# An antibody Fv against a charged face of a PqqD family protein

A surface that mixes charges with nonpolar patches poses a double problem: a binder must cover the nonpolar groups while compensating any charge it takes out of water. The target here, a PqqD family protein from unclassified Candidatus Tectomicrobia, presents such a surface. All structures and binding outcomes are in silico predictions from a model of the interface, not measurements.

Target sequence: MSDPDREKPRTRGEVLCREVDDGFILYDPLTEKVHSLNSSAAYVWDCLDGRLSLAEIAESMQAFPGAGGRDLLRDVLDAVEGFRREGLLLPPDGEAAQRPG

Starting Fv: VH: EVQLVESGAEVKKPGASVKVSCKASGYTFTSSYLHWVRQAPGQRLEWMGWIHVRFGIAKYSQKFQDRVTITRDTSASTAYMELSSLRSEDTAIYYCARDRPIDGYDDDPLNLFDFAYWGQGTLVTVSS VL: QSALTQPASVSGSPGQSITISCTGTSSDIGRYDDVSWFQQHPGKAPKLMLYDVSKRPSGVSSRFSGSKSGNTASLTISGLQAEDEADYYCSSRDRSVTLVFGGGTKLTVL

Structure prediction before any mutation:
């Protein structure tokens, strides 16, 4: 696990995030898989811009109702690990490439 | 084109509240952060806070956090900044600003710190 | 609140180059490359001139360049023109993902 104060993951731009009746989904056109997300995981996904560290994302989540007493950094780390396992993030060594406009 | 159109100028008395609106168009409103920045006459820019529009999560400057509330109405493509307990030093132009230039993808994470699009500013005057 | 430190004013002649400094701390400018520069003409909203220390948005002249060393970021304007006369602000972030502006620098083109 990289340093959560320094790691700044970025999502693959072609993955689509959509709100559905009972949460959110990610559709990955490369794998044609659909991934279900709850609201907090979808928020984490929206924050993975290559500029925010995992610790910073966790701190911003303190504004969620009911966040008190939770280990928000653990929640972020778990979500990002899931995204990485599914190939939804840009590689750590290869980050910085912008998608074509 | 991206536009941010703010509500009209306000005149308020000390102790009152003001709510400034910022109506967005020309992009997917929920795909961005919005910032509020103020500038008193002849003074520097002061950052007040940002809102993650899709989820309504806001972060505030420590200076303003006890008096400012930033919200949005996604159905109206409009963000709001409310400042309470107004004082004469709150006389300023209040700007909304959207992060970074468009790169062609609505879903791209944007750099929260790049204030590329600004509203025209709303003058709030606080006087007795 | 710790505003970033900028000189109050700088001046230059048309065709010259000038540099505006923006000094913060090891907790903001010294740690993060999220440094932006804004130009503001009287009565107008600020305009983003540089972001990420040195990157220019589309439509910004290559006469504007930026750099950072230690806790100080710098904006350099080469080939000064009369329209460059304006106020210039830097901005940075901190670990709490809050932002701060510098105090501003008035550039006069003589």
């Amino acid at each position: 696990m990289s340093d959560p104060d320094r790691e700044k993951p970025r999502t693959r731009g072609e993955v689509l995030c959509r709100e559905v009746d009972d949460g959110f989904i990610l559709y990955d056109p490369l794998t044609e898989k659909v991934h279900s997300l709850n609201s907090s995981a979808a928020y984490v996904w929206d924050c993975l811009d290559g500029r925010l560290s995992l610790a910073e994302i966790a701190e911003s989540m303190q504004a969620f109702p009911g966040a008190g007493g939770r280990d928000l950094l653990r929640d972020v780390l778990d979500a990002v690990e899931g995204f990485r396992r599914e190939g939804l993030l840009l590689p750590p060594d290869g980050e910085a490439a912008q998608r074509p406009g | 084109e991206v536009q941010l159109v703010e509500s009209g100028a306000e005149v308020k008395k000390p102790g009152a509240s003001v709510k400034v609106s910022c109506k967005a168009s020309g992009y997917t409103f929920t795909s961005s952060y919005l910032h509020w920045v103020r500038q008193a006459p002849g003074q520097r820019l002061e950052w007040m806070g940002w809102i993650h529009v899709r989820f309504g999560i806001a972060k505030y400057s420590q200076k303003f956090q006890d008096r400012v509330t930033i919200t949005r109405d996604t159905s109206a493509s409009t963000a709001y900044m409310e400042l309470s307990s107004l004082r004469s030093e709150d006389t300023a132009i209040y700007y909304c600003a959207r992060d970074r230039p468009i790169d062609g993808y609505d879903d791209d994470p944007l750099n929260l710190f790049d204030f590329a699009y600004w509203g025209q500013g709303t003058l709030v005057t606080v006087s007795s | 609140q710790s505003a970033l430190t900028q000189p109050a004013s700088v001046s230059g002649s048309p065709g010259q180059s000038i540099t505006i400094s923006c000094t913060g701390t090891s907790s903001d400018i010294g740690r993060y490359d999220d440094v932006s520069w804004f130009q503001q003409h009287p009565g107008k909203a600020p305009k983003l001139m540089l972001y990420d220390v040195s990157k220019r948005p589309s439509g910004v002249s290559s006469r504007f360049s930026g750099s950072k060393s230690g806790n100080t970021a710098s904006l350099t304007i080469s080939g000064l023109q009369a329209e460059d006369e304006a106020d210039y602000y830097c901005s940075s972030r901190d670990r709490s993902v809050t932002l701060v502006f510098g105090g501003g620098t008035k550039l006069t083109v003589l």

Numbering is sequential along each chain, and antibody residues are marked VH or VL. At the start, CDR-H2 lies against helical segments bearing target Tyr43, Asp46 and Ala63. CDR-H3 meets the target loop containing Asp49, Arg51 and Leu52, while CDR-L3 reaches target Asp5 and Glu56. Each round alters the current lead and is compared with it.

## The CDR-H3 and CDR-L3 loops

Round 1 changes VH tyrosine 105 to isoleucine and VH phenylalanine 113 to leucine, and the variant ranks far lower. VH Tyr105 only grazes target Arg99, whereas VH Phe113 rests on target Leu52. With both rings gone, the Fv cannot be placed reliably. Poorer coverage of target Leu52 is a plausible cause, but the two effects cannot be separated.

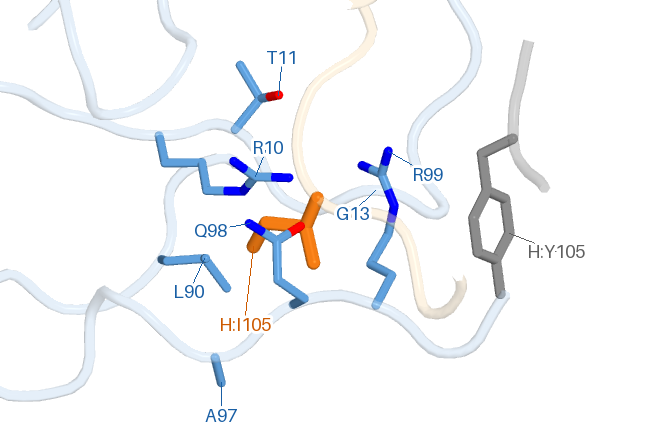
VH tyrosine 105 to isoleucine, laid onto the earlier pose, with the old side chain gray, the new one orange, and target residues including Arg10 and Arg99 blue. These views use one predicted model apiece and draw its polar contacts as dashes; a bond that most other predictions lack is treated as absent in the text.

In round 2, VL arginine 95 to leucine gives a poorer predicted binder. The arginine forms a salt bridge with target Asp5, which leucine cannot make, and the variant's binding position is uncertain. Whether the missing bridge is itself the cause remains unclear.

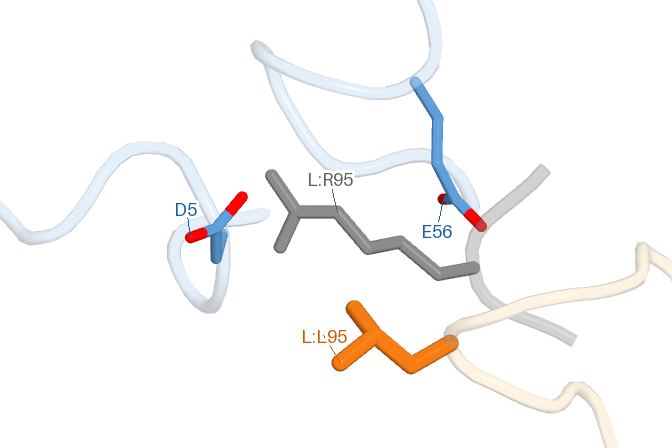
VL arginine 95 to leucine, near target Asp5 and Glu56.

## CDR-H2 and the helical face

Round 3, VH isoleucine 57 to lysine, ranks far lower. The isoleucine sits against target Tyr43, Ala63 and Phe64, a largely nonpolar patch, and the lysine variant has no well-defined complex. Its ammonium group would probably have to shed water there without gaining a countercharge.

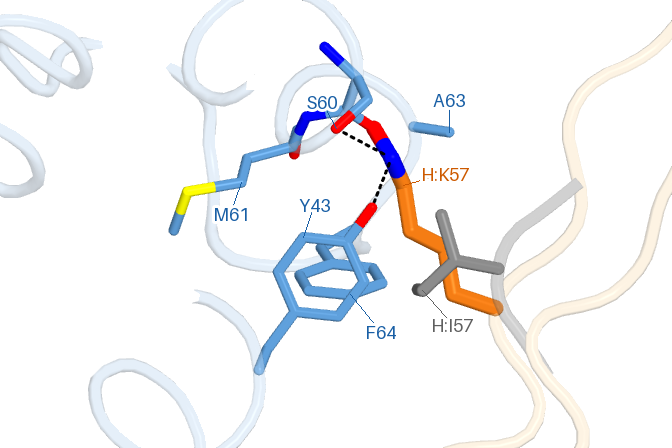
VH isoleucine 57 to lysine, among target Tyr43, Ser60, Met61, Ala63 and Phe64.

Round 4, VH histidine 52 to lysine, ranks higher and becomes the current lead. Histidine lies against target Tyr43 and Asp46. Lysine keeps those contacts, reaches target Cys47 and forms a salt bridge with Asp46. The Fv shifts, and VH Phe55 also comes against that aspartate. Lysine appears to suit both sides of the local chemistry, with its methylenes along the helix and its charged tip at the carboxylate.

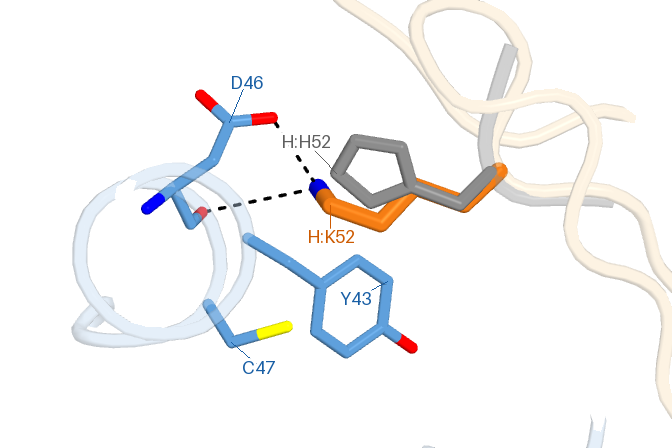
VH histidine 52 to lysine, beside target Tyr43, Asp46 and Cys47.

## Around target Asp46, Leu52 and Glu56

Changing VL arginine 93 to tyrosine in round 5 makes a much poorer predicted binder. The arginine pairs with target Glu56, although it also lies near the like charge of target Lys8. Tyrosine removes both attraction and repulsion, and no dependable arrangement emerges. The salt bridge seems to be worth more than the repulsion costs.

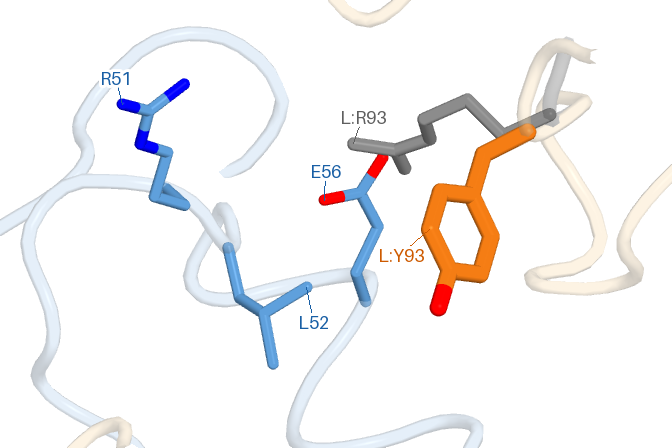
VL arginine 93 to tyrosine, laid onto the earlier pose, with target Arg51, Leu52 and Glu56.

Round 6 takes VH tyrosine 33 to aspartate, and the design ranks far lower. This CDR-H1 tyrosine makes only glancing contact with target Cys47 and Leu52, yet the variant cannot be positioned with confidence. A short, charged side chain is probably a poor substitute for a ring beside these nonpolar groups.

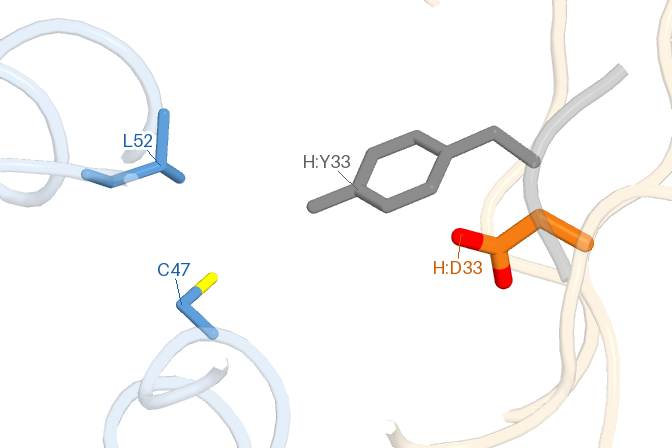
VH tyrosine 33 to aspartate, near target Cys47 and Leu52.

In round 7, VH tyrosine 33 to glutamine also ranks far lower. Again the light contact with target Cys47 and Leu52 gives way to an uncertain complex. Because glutamine is neutral, charge alone cannot explain both losses. The ring's bulk or shape probably matters, perhaps in supporting neighboring antibody loops.

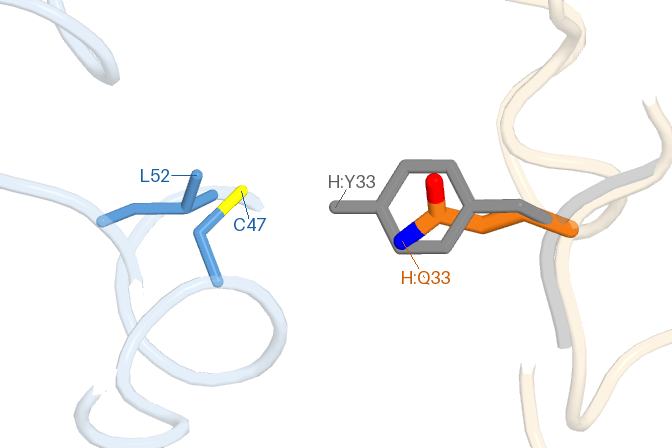
VH tyrosine 33 to glutamine, near target Cys47 and Leu52.

Round 8 changes VH lysine 52 to phenylalanine and yields a far poorer predicted binder. The lysine contacts target Tyr43, Asp46 and Cys47, whereas the variant has no reliable placement. Phenylalanine offers ample packing surface, but it would probably crowd the aspartate without compensating its charge.

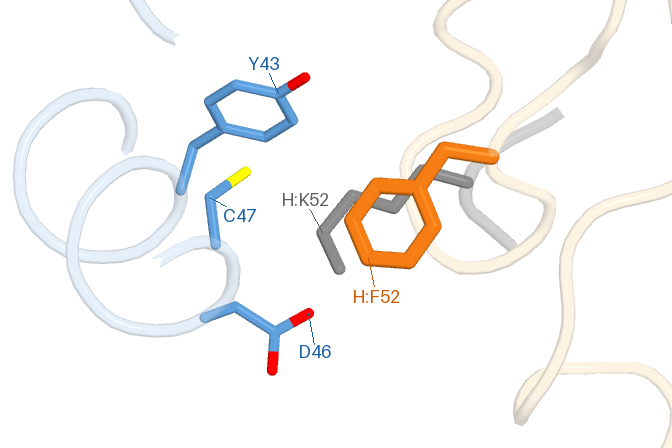
VH lysine 52 to phenylalanine, beside target Tyr43, Asp46 and Cys47.

## The target's N-terminal segment and the Asp46 site

With VL arginine 95 to asparagine, round 9 ranks far lower. A short, neutral amide cannot reproduce the salt bridge to target Asp5, and the complex becomes ill-defined. Polarity alone appears insufficient here, though the contacts do not explain the size of the drop.

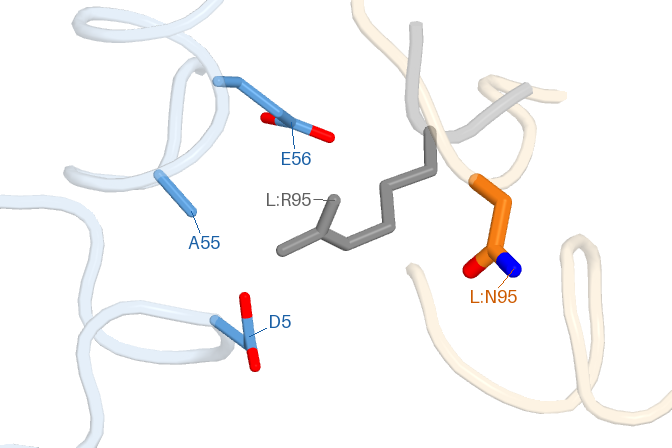
VL arginine 95 to asparagine, with target Asp5, Ala55 and Glu56.

Round 10, VH lysine 52 to leucine, is a much poorer predicted binder. The ion pair with target Asp46 is no longer possible, and no clear binding mode results. Aliphatic and aromatic replacements thus fare alike, suggesting that this position needs a polar partner for the aspartate as well as packing.

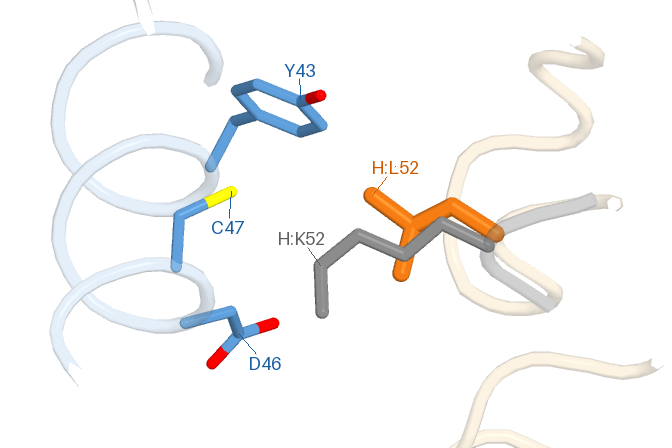
VH lysine 52 to leucine, beside target Tyr43, Asp46 and Cys47.

Round 11 combines VH glycine 104 to aspartate with VL arginine 95 to leucine. The pair ranks higher, and both substitutions are carried forward. The glycine's slight contact with target Arg99 and the arginine's bridge to target Asp5 disappear, and neither new residue touches the target consistently. Instead, VH Leu110 settles against target Asp49, and VH Leu112 against target Arg51.

Replacing a flexible glycine may favor a different CDR-H3 shape. However, the aspartate is never tested alone, and the leucine's loss in round 2 precedes VH Lys52, so neither can take the credit. The bridge from VL 95 is evidently dispensable in this combination.

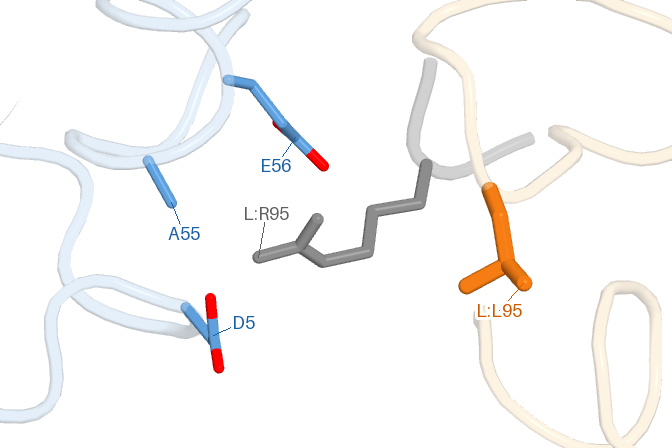
VL arginine 95 to leucine, with target Asp5, Ala55 and Glu56.

In round 12, VL arginine 31 to tyrosine produces a better predicted binder, which becomes the current lead. The CDR-L1 arginine merely brushes target Asp5. Tyrosine hydrogen-bonds to target Asp3 and Asp5, lies against Asp5 and Arg6, and makes a backbone hydrogen bond with Arg6. Elsewhere, VH Tyr33 and VH Trp50 close on target Leu52, and VH Ile57 reaches target Ser60. A rigid ring with a hydroxyl seems to fit this acidic segment better than a loosely placed positive charge.

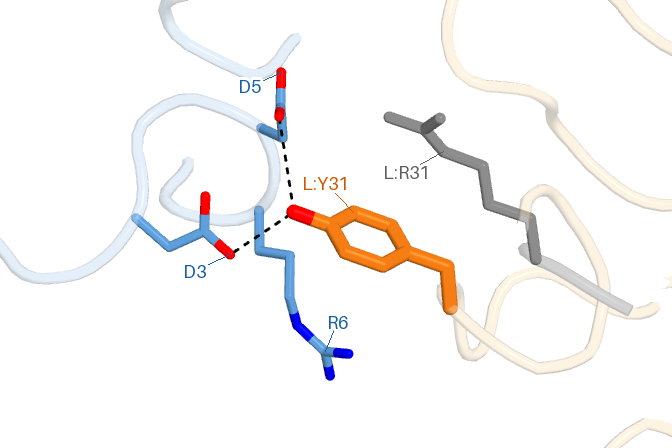
VL arginine 31 to tyrosine, beside target Asp3, Asp5 and Arg6.

## CDR-H3 and the target's Arg51 loop

Round 13 changes VH leucine 110 to asparagine and ranks lower. In the current lead, the leucine rests on target Asp49 and Arg51. Asparagine makes no lasting contact, and new packing between VH Leu112 and target Leu52 does not make up the difference. Charged residues have carbon surface too, which leucine probably covers better than a water-seeking amide.

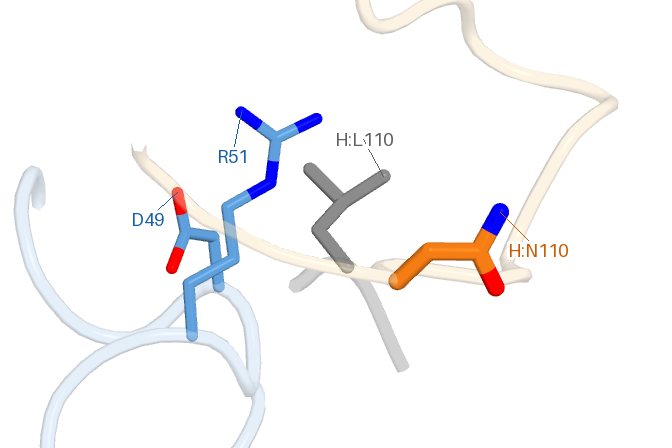
VH leucine 110 to asparagine, near target Asp49 and Arg51.

VH leucine 112 to glutamine, in round 14, ranks far lower. Glutamine gives up the leucine's contact with target Arg51, and VH Leu110 also leaves target Asp49 and Arg51. The Fv moves, bringing VH Arg54 against target Phe24. This spreading loss suggests that VH Leu112 helps hold the surrounding loop in place.

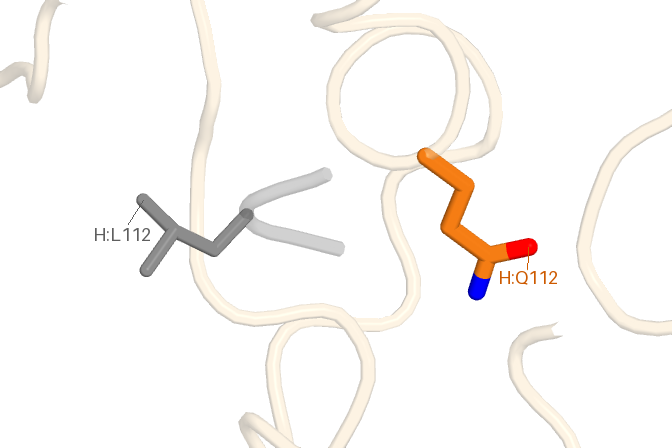
VH leucine 112 to glutamine, with the old binder laid onto the new pose and no target residue near enough to draw.

Round 15 pairs VH isoleucine 102 to valine with VH leucine 112 to glutamine, giving a far poorer predicted binder. VH Ile102 has no persistent target contact, VH Leu112 covers target Arg51, and the double variant cannot be placed reliably. The glutamine alone suffices for a large loss. Valine does not rescue it, and its own effect is unknown.

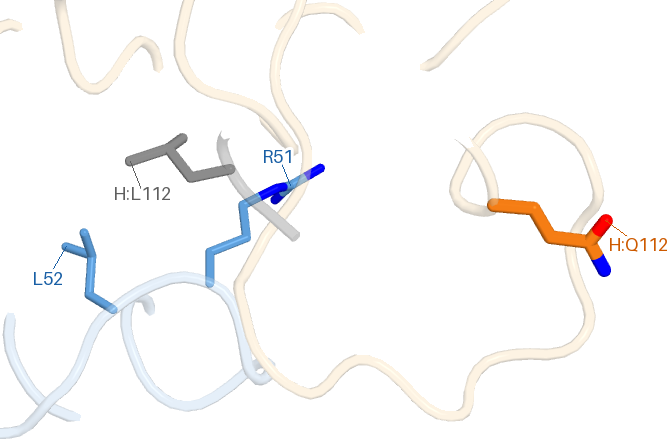
VH leucine 112 to glutamine, laid onto the earlier pose, with target Arg51 and Leu52.

In round 16, VH asparagine 111 to tryptophan ranks far lower. The asparagine makes no regular target contact in the current lead, and tryptophan only skims target Arg51. Meanwhile VH Trp50, Ile57 and Leu110 lose their packing against target Leu52, Ser60 and Arg51, respectively. The large indole probably disturbs the wider fit.

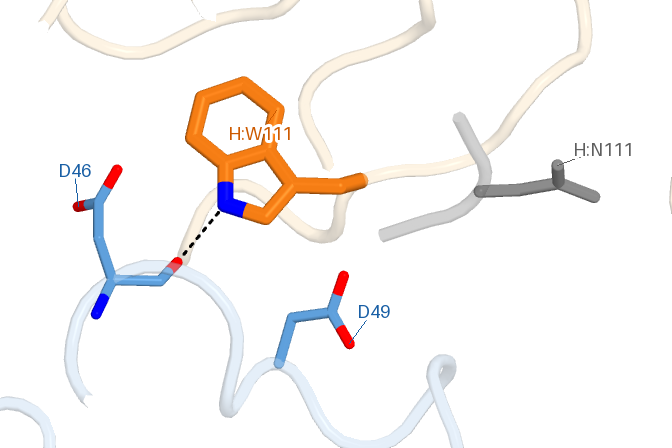
VH asparagine 111 to tryptophan, with the old binder laid onto the new pose, near target Asp46 and Asp49.

## CDR-L3 beside target Glu56

Round 17 takes VL valine 97 to leucine, and the result is a much poorer predicted binder. The valine no longer touches the target consistently in the current lead. Leucine reaches target Glu56, but the Fv shifts: VH Tyr33 leaves target Arg51 and Leu52, and VH Trp50 also leaves Leu52. The longer side chain may act as a wedge, gaining local contact at the expense of packing elsewhere.

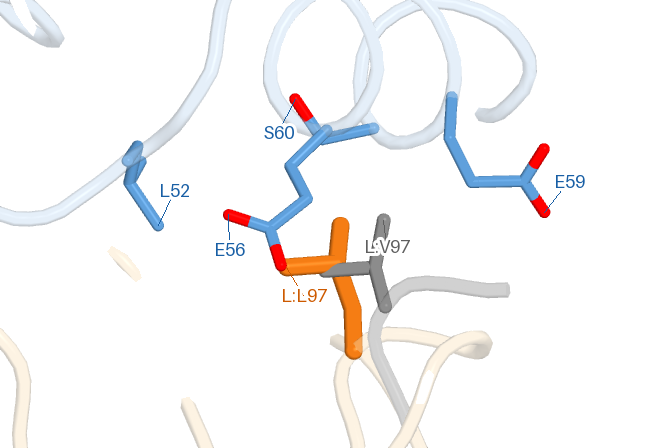
VL valine 97 to leucine, with target Leu52, Glu56, Glu59 and Ser60.

## The whole interface

The best design is the lead from round 12, which ranks far higher than the start. It carries VH histidine 52 to lysine, VH glycine 104 to aspartate, VL arginine 31 to tyrosine and VL arginine 95 to leucine.

Final Fv: VH: EVQLVESGAEVKKPGASVKVSCKASGYTFTSSYLHWVRQAPGQRLEWMGWIKVRFGIAKYSQKFQDRVTITRDTSASTAYMELSSLRSEDTAIYYCARDRPIDDYDDDPLNLFDFAYWGQGTLVTVSS VL: QSALTQPASVSGSPGQSITISCTGTSSDIGYYDDVSWFQQHPGKAPKLMLYDVSKRPSGVSSRFSGSKSGNTASLTISGLQAEDEADYYCSSRDLSVTLVFGGGTKLTVL

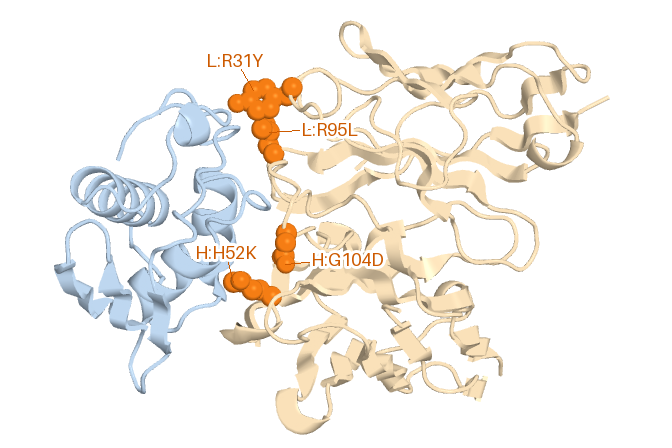
The final complex, with the target pale blue, the binder pale orange and the side chains that differ from the start as orange spheres.

On the helical face, the predictions favor positive charges with a definite partner: lysine at VH 52 for target Asp46, and arginine at VL 93 for target Glu56. The modelled complex also pairs VH Arg54 with target Glu19 and Asp46, VH Lys59 with target Glu59, and VH Asp99 with target Arg51, although these positions are untested.

Between the charges, the predictions favor close packing: isoleucine at VH 57 on the patch around target Tyr43, tyrosine at VH 33 over target Arg51 and Leu52, and leucines at VH 110 and 112 along that same loop. At the target's N-terminal segment they favor tyrosine at VL 31, which both packs and hydrogen-bonds. VH Asp104 and VL Leu95 are supported only as a pair.

The predictions disfavor a positive charge on the nonpolar patch, purely nonpolar residues at VH 52, and polar replacements for VH Tyr33 or the CDR-H3 leucines. They also disfavor extra bulk at VH 111 and VL 97, where a new contact comes with the loss of established packing.